A protein surface made largely of strands poses a mixed chemical problem. A binder has to accommodate exposed backbone groups along with hydrophobic, acidic and basic side chains lying close together. Here that surface belongs to osmotically inducible protein C from Bacillaceae, and the binder is a nanobody. All structures and binding effects below, however plausible, are computed rather than measured.

Target sequence: MNFTMNKNSFSTQLEYGELTISGDETEGFRPFQLLVSAVAVCSGSVFRQIIDKKRISYKDIHISTTVIRDQEQSNKITDITVHFQLIGMNTSEDTIKKVMELTKRNCPIVQSVKDSIRVEETFELIAE

Starting nanobody: QVQLVESGGGLVQAGGSLRLSCAASGRTSDTGVMGWFRQAPGKEREFVAAILWFVGTTYYADSVKGRFTISRDNAKNTVYLQMNSLKPEDTAVYYCAAGGEFQIGSGRIDAAYWGQGTQVTVSS

Backbone model:
């Protein structure tokens, strides 16, 4: 990847389009949020692939994140919780727990950060 | 959207106990951390305690470890702060906070939602 400096940001051209990154949220996407997004969406994509392979029906999947940062360690991210709201998912909680374990194990981004960031994955089943 | 209502503050003698409550309404999944901050007169607001709502992990400032306990009641969308062995240095306005991110340790605090605060006064 190659990054070009702008006044208050850096930009790179990726296959999907230009990505502009800045610590100032008015000038680009913040690096911290990109890291959290990578963890969340990697988990979400792996989870969905496993669910689809098991032929489990569902209406939707919503993902939210909770982050703890430690100011005494340069605002390092110490914890990321990835919370899944599983809408209309037609299976048992025990099955979802097993799928969550597989998701964590098979997500390359979670595996890449697990020794420095505590990543937890949680869920709730929502009727539709 | 999210509203936080603190209760349980008051006047107490040193060595005494108080229990603060914070009832949340309108919470969504993106408010996955709740906690307590405090501000003494003439000082900056400081972190006291936090709980990760979905996993139950707790965090405490060094100054309150072993004396304060944060807990939650999922059914009531409420967090509690049990404050034991209170000291005059604990005198402050205590604020409930919620959001998708807390910064812990000594320093500045970013939370999406704040309560109005409840006064805790510890007399010597």
């Amino acid at each position: 990847m190659n990054f070009t400096m702008n006044k208050n940001s850096f930009s790179t051209q990726l296959e999907y389009g230009e990505l502009t990154i800045s610590g100032d949220e008015t000038e680009g996407f913040r690096p911290f949020q990109l890291l959290v997004s990578a963890v969340a969406v990697c988990s979400g994509s792996v989870f969905r692939q496993i669910i689809d392979k098991k032929r489990i029906s569902y209406k939707d999947i919503h993902i939210s994140t909770t982050v703890i940062r430690d100011q005494e360690q340069s605002n390092k991210i110490t914890d990321i919780t990835v919370h899944f709201q599983l809408i209309g998912m037609n299976t048992s909680e025990d099955t979802i727990k097993k799928v969550m374990e597989l998701t964590k194990r098979n997500c390359p981004i979670v595996q890449s950060v697990k020794d420095s960031i505590r990543v937890e994955e949680t869920f709730e089943l929502i009727a539709e | 959207q999210v509203q936080l209502v603190e209760s349980g503050g008051g006047l107490v003698q040193a060595g005494g106990s108080l229990r603060l409550s914070c009832a949340a309404s309108g919470r969504t999944s993106d408010t996955g951390v709740m906690g307590w901050f405090r501000q003494a007169p003439g000082k900056e607001r400081e972190f006291v305690a936090a709980i990760l709502w979905f996993v139950g992990t707790t965090y405490y400032a060094d100054s309150v470890k072993g004396r304060f306990t944060i807990s939650r009641d999922n059914a009531k969308n409420t967090v509690y702060l049990q404050m034991n062995s209170l000291k005059p240095e604990d005198t402050a306005v205590y604020y409930c906070a919620a959001g998708g991110e807390f910064q812990i340790g000594s320093g500045r605090i970013d939370a999406a939602y704040w309560g109005q605060g409840t006064q805790v006064t510890v007399s010597s």

Residues are numbered sequentially along each chain, not by an antibody scheme. At the start, the binder's CDR3 pairs its backbone with target Val67, Arg69 and Gln71. CDR2 lies across target Ile68, Asp79, His83, Arg118, Glu120 and Thr122, while CDR1 reaches target Ser64 and Thr66. Each variant is built on, and compared with, the current lead.

With Y59Q/I104Y/I109L, predicted binding goes down. In the current lead, binder Tyr59 and Ile104 both rest against target Ile68, Tyr59 hydrogen-bonds to target Asp79, and Ile109 only grazes target Gln71. The variant has no reliable modelled placement, so disturbed packing around Ile68 is only a possible cause.

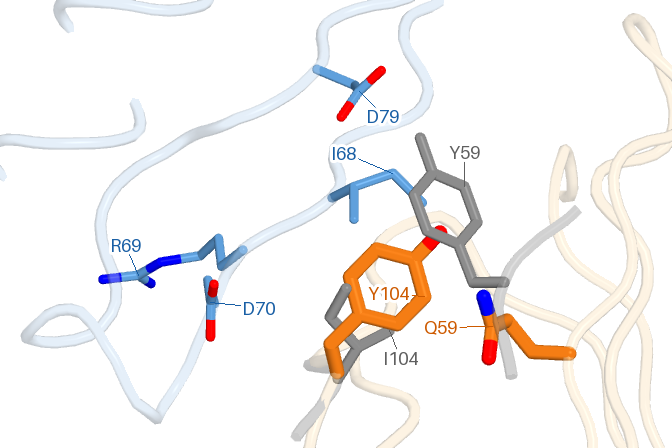
I104Y and Y59Q near target Ile68, Arg69, Asp70 and Asp79, with old side chains gray, new ones orange and target residues blue. Only one of the repeated predictions is pictured each time, with dashes for its possible hydrogen bonds; the description keeps to bonds found in a majority of the models.

As for D30N/T57P/E101D, modelled binding suffers. Binder Asp30 has no consistent partner, but Thr57 hydrogen-bonds to target Arg118 and Glu101 forms a salt bridge with target Arg69. Proline lacks the hydroxyl and aspartate has less reach, though the complex is too uncertain to confirm either explanation.

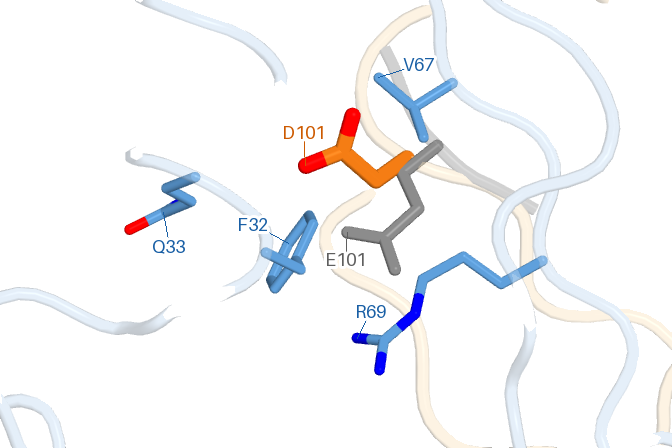
E101D beside target Phe32, Gln33, Val67 and Arg69.

Taken on its own, F102N is predicted to disfavor binding. Binder Phe102 pairs with target Val67 and Arg69 through backbone atoms that asparagine also has, yet the variant cannot be placed with confidence. The ring may help hold CDR3 in shape.

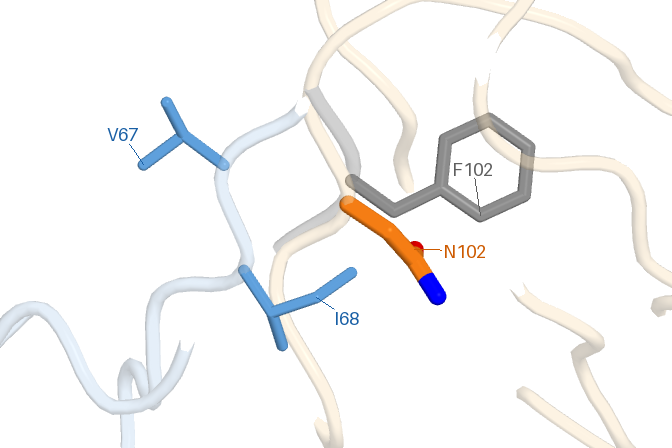
F102N beside target Val67 and Ile68.

The computed interaction between the target and the E101Y variant benefits. Tyrosine gives up the salt bridge to target Arg69 but still lies against Phe32, Val67 and Arg69, and binder Gln103 gains a hydrogen bond to target Asn75. An aromatic ring plausibly suits this partly hydrophobic patch better than a carboxylate. E101Y is carried forward.

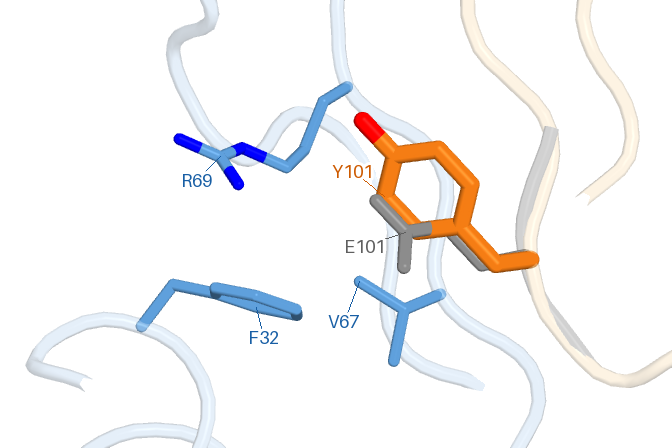
E101Y among target Phe32, Val67 and Arg69.

With S106N on the binder, predicted affinity decreases relative to the current lead. Serine and asparagine at this CDR3 position make the same backbone hydrogen bond to target Gln71, so the contacts do not explain the loss.

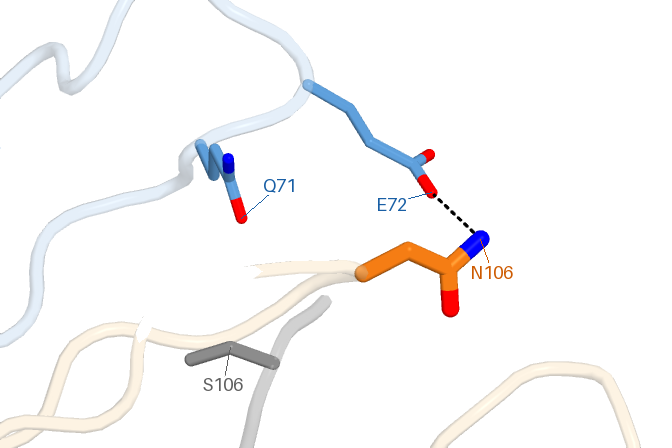
S106N near target Gln71 and Glu72.

Next comes L52K/T57D/I104R, and modelled binding improves. In CDR2, Lys52 keeps leucine's contact with target Ile68 and adds salt bridges to Asp79 and Glu120. Binder Asp57 pairs with target Arg118, replacing a threonine that by now has no stable partner. Both new charges also sit near like charges, apparently at tolerable cost. In CDR3, Arg104 preserves isoleucine's contacts. Charge pairing is a likely reason for the gain, but the edits arrive together, and all three enter the current lead.

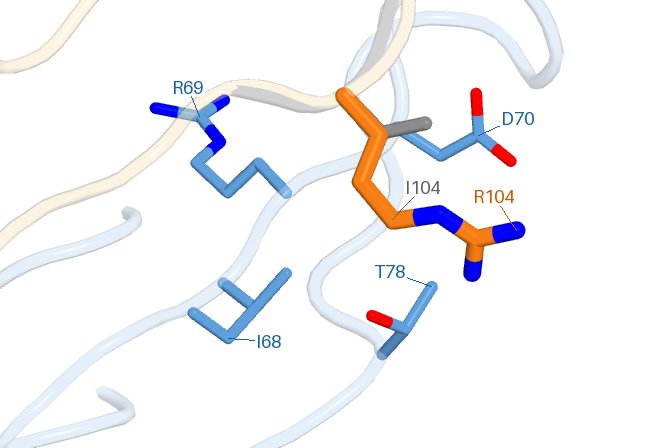
I104R near target Ile68, Arg69, Asp70 and Thr78.

What happens with G32L is that predicted binding falls sharply. Gly32 in CDR1 merely brushes target Thr66, whereas leucine presses against Ser64, Thr65, Thr66 and His83. More contact need not mean a better fit: the bulk may crowd this polar patch, or the loop may need glycine's flexibility.

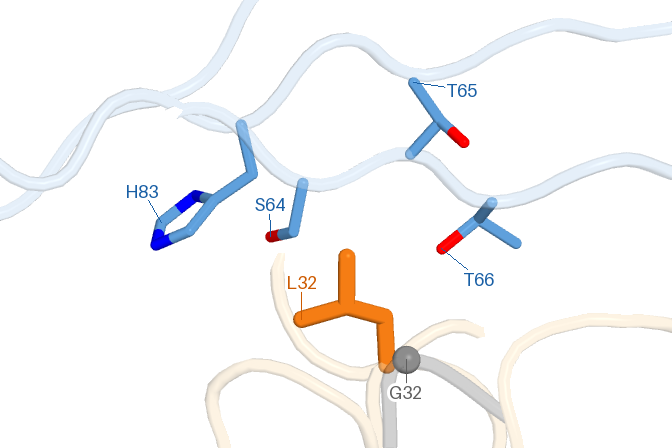
G32L beside target Ser64, Thr65, Thr66 and His83.

In the case of D57Y, computed binding suffers badly. The tyrosine lies against target Arg118 and Glu120, but aspartate's salt bridge to Arg118 is gone. A new hydrogen bond from binder Lys52 to target Thr81 does not appear to compensate.

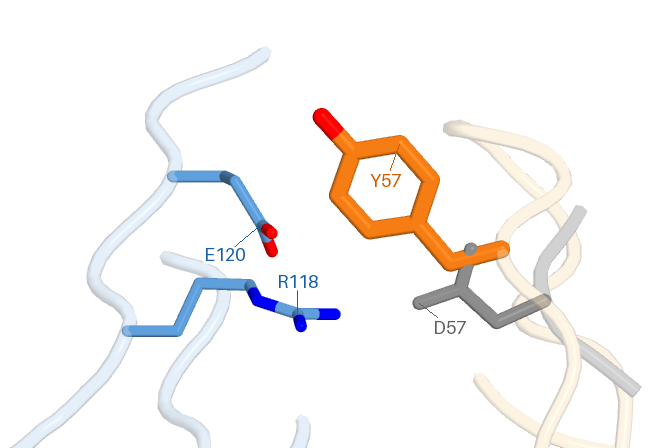
D57Y beside target Arg118 and Glu120.

By itself, D57W is predicted to disfavor binding strongly. Tryptophan covers target Asp79 and Arg118, again at the expense of the salt bridge. That both rings fare poorly suggests this position needs a negative charge, a small side chain, or both.

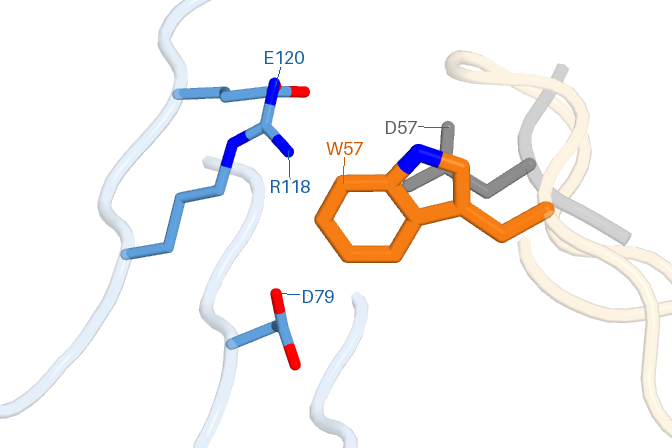
D57W near target Asp79, Arg118 and Glu120.

The modelled interaction between the target and the K52L/V55G variant weakens. Leucine still touches target Ile68 but cannot form salt bridges with Asp79 and Glu120, while glycine removes binder Val55's contact with target Glu120. Either loss could be responsible.

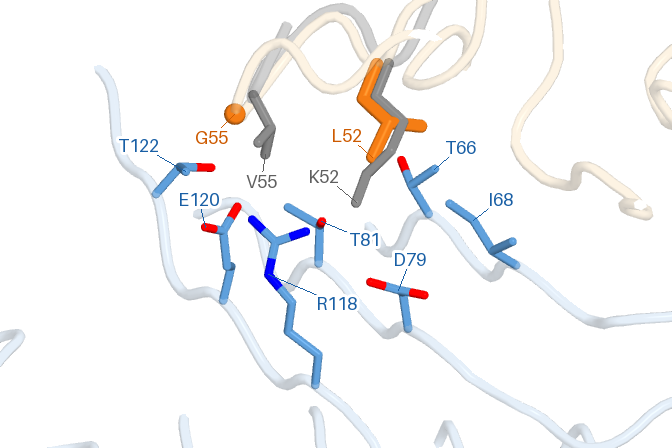
K52L and V55G near target Ile68, Asp79, Arg118 and Glu120.

With T31M/G100K on the binder, predicted affinity increases over the current lead. Neither threonine nor methionine at binder position 31 holds a lasting contact, and Lys100 keeps glycine's backbone hydrogen bond to target Val67. Elsewhere, binder Thr28 gains hydrogen bonds to target Gln85 and Glu124 as Ser29 loosens its hold on target Ser64 and Gln85. The benefit may therefore come indirectly, through a shift in CDR1. Both edits are kept, with neither singled out.

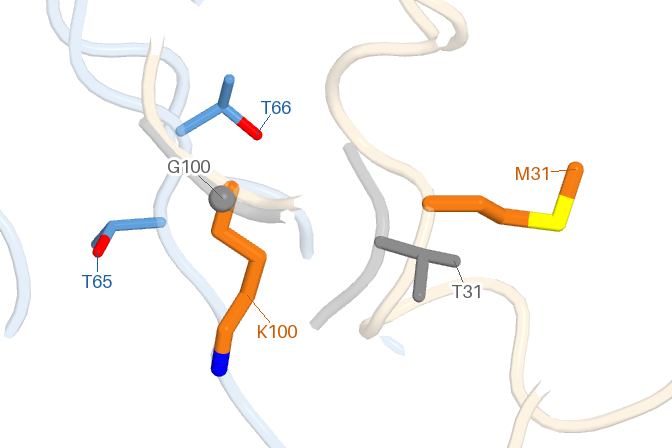
G100K and T31M near target Thr65 and Thr66.

Turning to F54Y/Y101R/S106L, expected binding worsens greatly. In the current lead, binder Phe54 rests on target His83 and Thr122, Tyr101 on target Val67 and Arg69, and Ser106 makes its backbone bond to target Gln71. An arginine at 101 might repel Arg69, but the variant yields no dependable complex from which to judge.

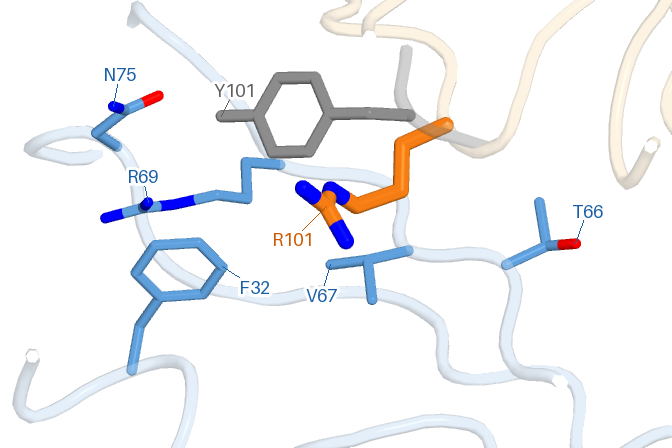
Y101R, overlaid on the current lead's pose, near target Phe32, Val67, Arg69 and Asn75.

With S29T/Y59N/R104S, predicted binding drops steeply. Binder Ser104 retains the backbone pairing and adds a hydrogen bond to target Arg69, but loses arginine's packing against target Ile68 and Asp70. Binder Asn59 gives up a faint contact with Ile68, Thr29 settles against target Ser64, and Thr28 loses its bond to target Gln85. Uncovering Ile68 is a plausible cause, though the edits are not separated.

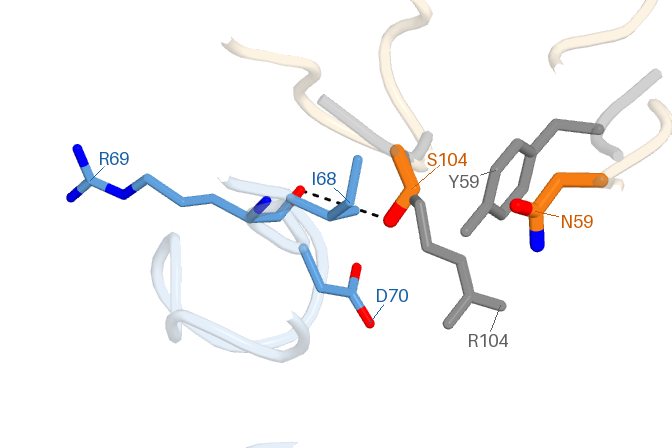
R104S and Y59N near target Ile68, Arg69 and Asp70.

On the matter of Q103E, computed binding is about the same. Glutamate, like glutamine, lies against target Gln71 and hydrogen-bonds to Asn75, so the added charge seems to matter little here. The current lead keeps Gln103.

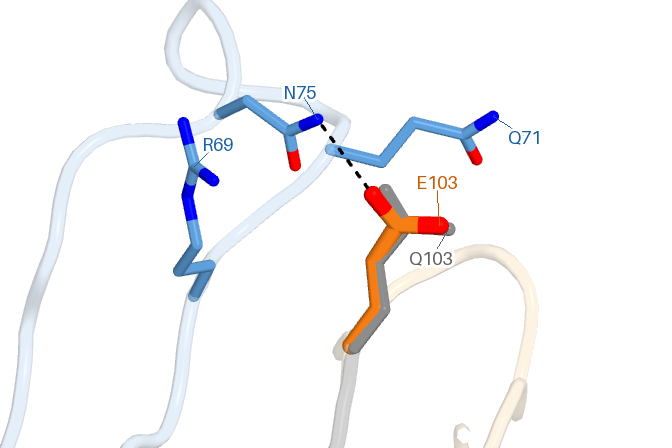
Q103E beside target Arg69, Gln71 and Asn75.

Taken alone, K52F strongly disfavors binding in the prediction. The ring meets target Thr66 and Ile68 but forfeits the salt bridges to Asp79 and Glu120, and binder Thr28 loses its hydrogen bonds too. Together with the leucine variant, this suggests that hydrophobic contact cannot replace lysine's charge.

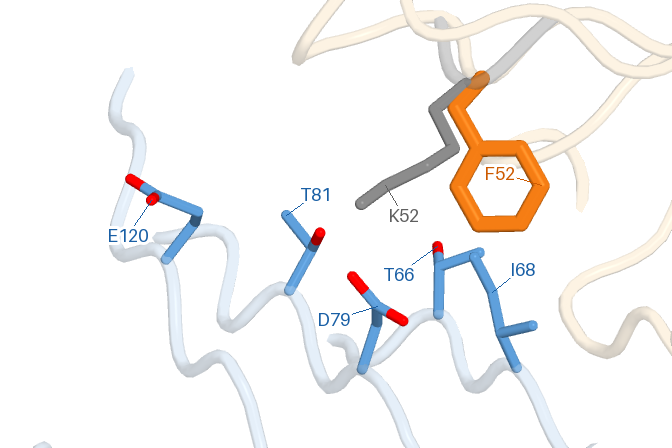
K52F among target Thr66, Ile68, Asp79, Thr81 and Glu120.

The best design overall carries T31M/L52K/T57D/G100K/E101Y/I104R. It is predicted to bind far better than the start, with a confidently modelled interface.

Final sequence: QVQLVESGGGLVQAGGSLRLSCAASGRTSDMGVMGWFRQAPGKEREFVAAIKWFVGDTYYADSVKGRFTISRDNAKNTVYLQMNSLKPEDTAVYYCAAGKYFQRGSGRIDAAYWGQGTQVTVSS

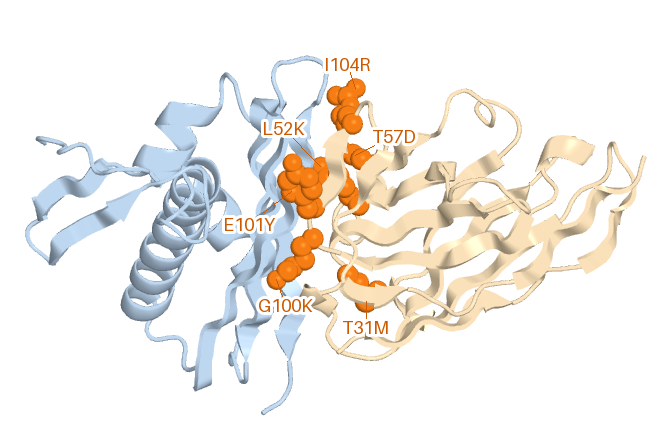
The whole final complex, with the target pale blue, the binder pale orange and side chains that differ from the start as orange spheres.

Against this target, the predictions favor a CDR3 whose backbone, at positions 100, 102 and 104, pairs with target Val67, Arg69 and Gln71. Around that pairing they favor substantial side chains: Tyr101 against target Val67 and Arg69, Phe102 against target Ile68, and a residue such as Arg104 that can cover target Ile68 and Asp70. Binder position 103 accepts glutamine or glutamate.

In CDR2 they favor complementary charges, with Lys52 facing target Asp79 and Glu120 and Asp57 facing target Arg118, alongside the packing of binder Phe54 and Val55. In CDR1, Thr28 supplies hydrogen bonds to target Gln85 and Glu124. The predictions argue against leucine at binder position 32, asparagine at 102 or 106, and trading the charges at 52 and 57 for aromatic rings, even when the rings add contact.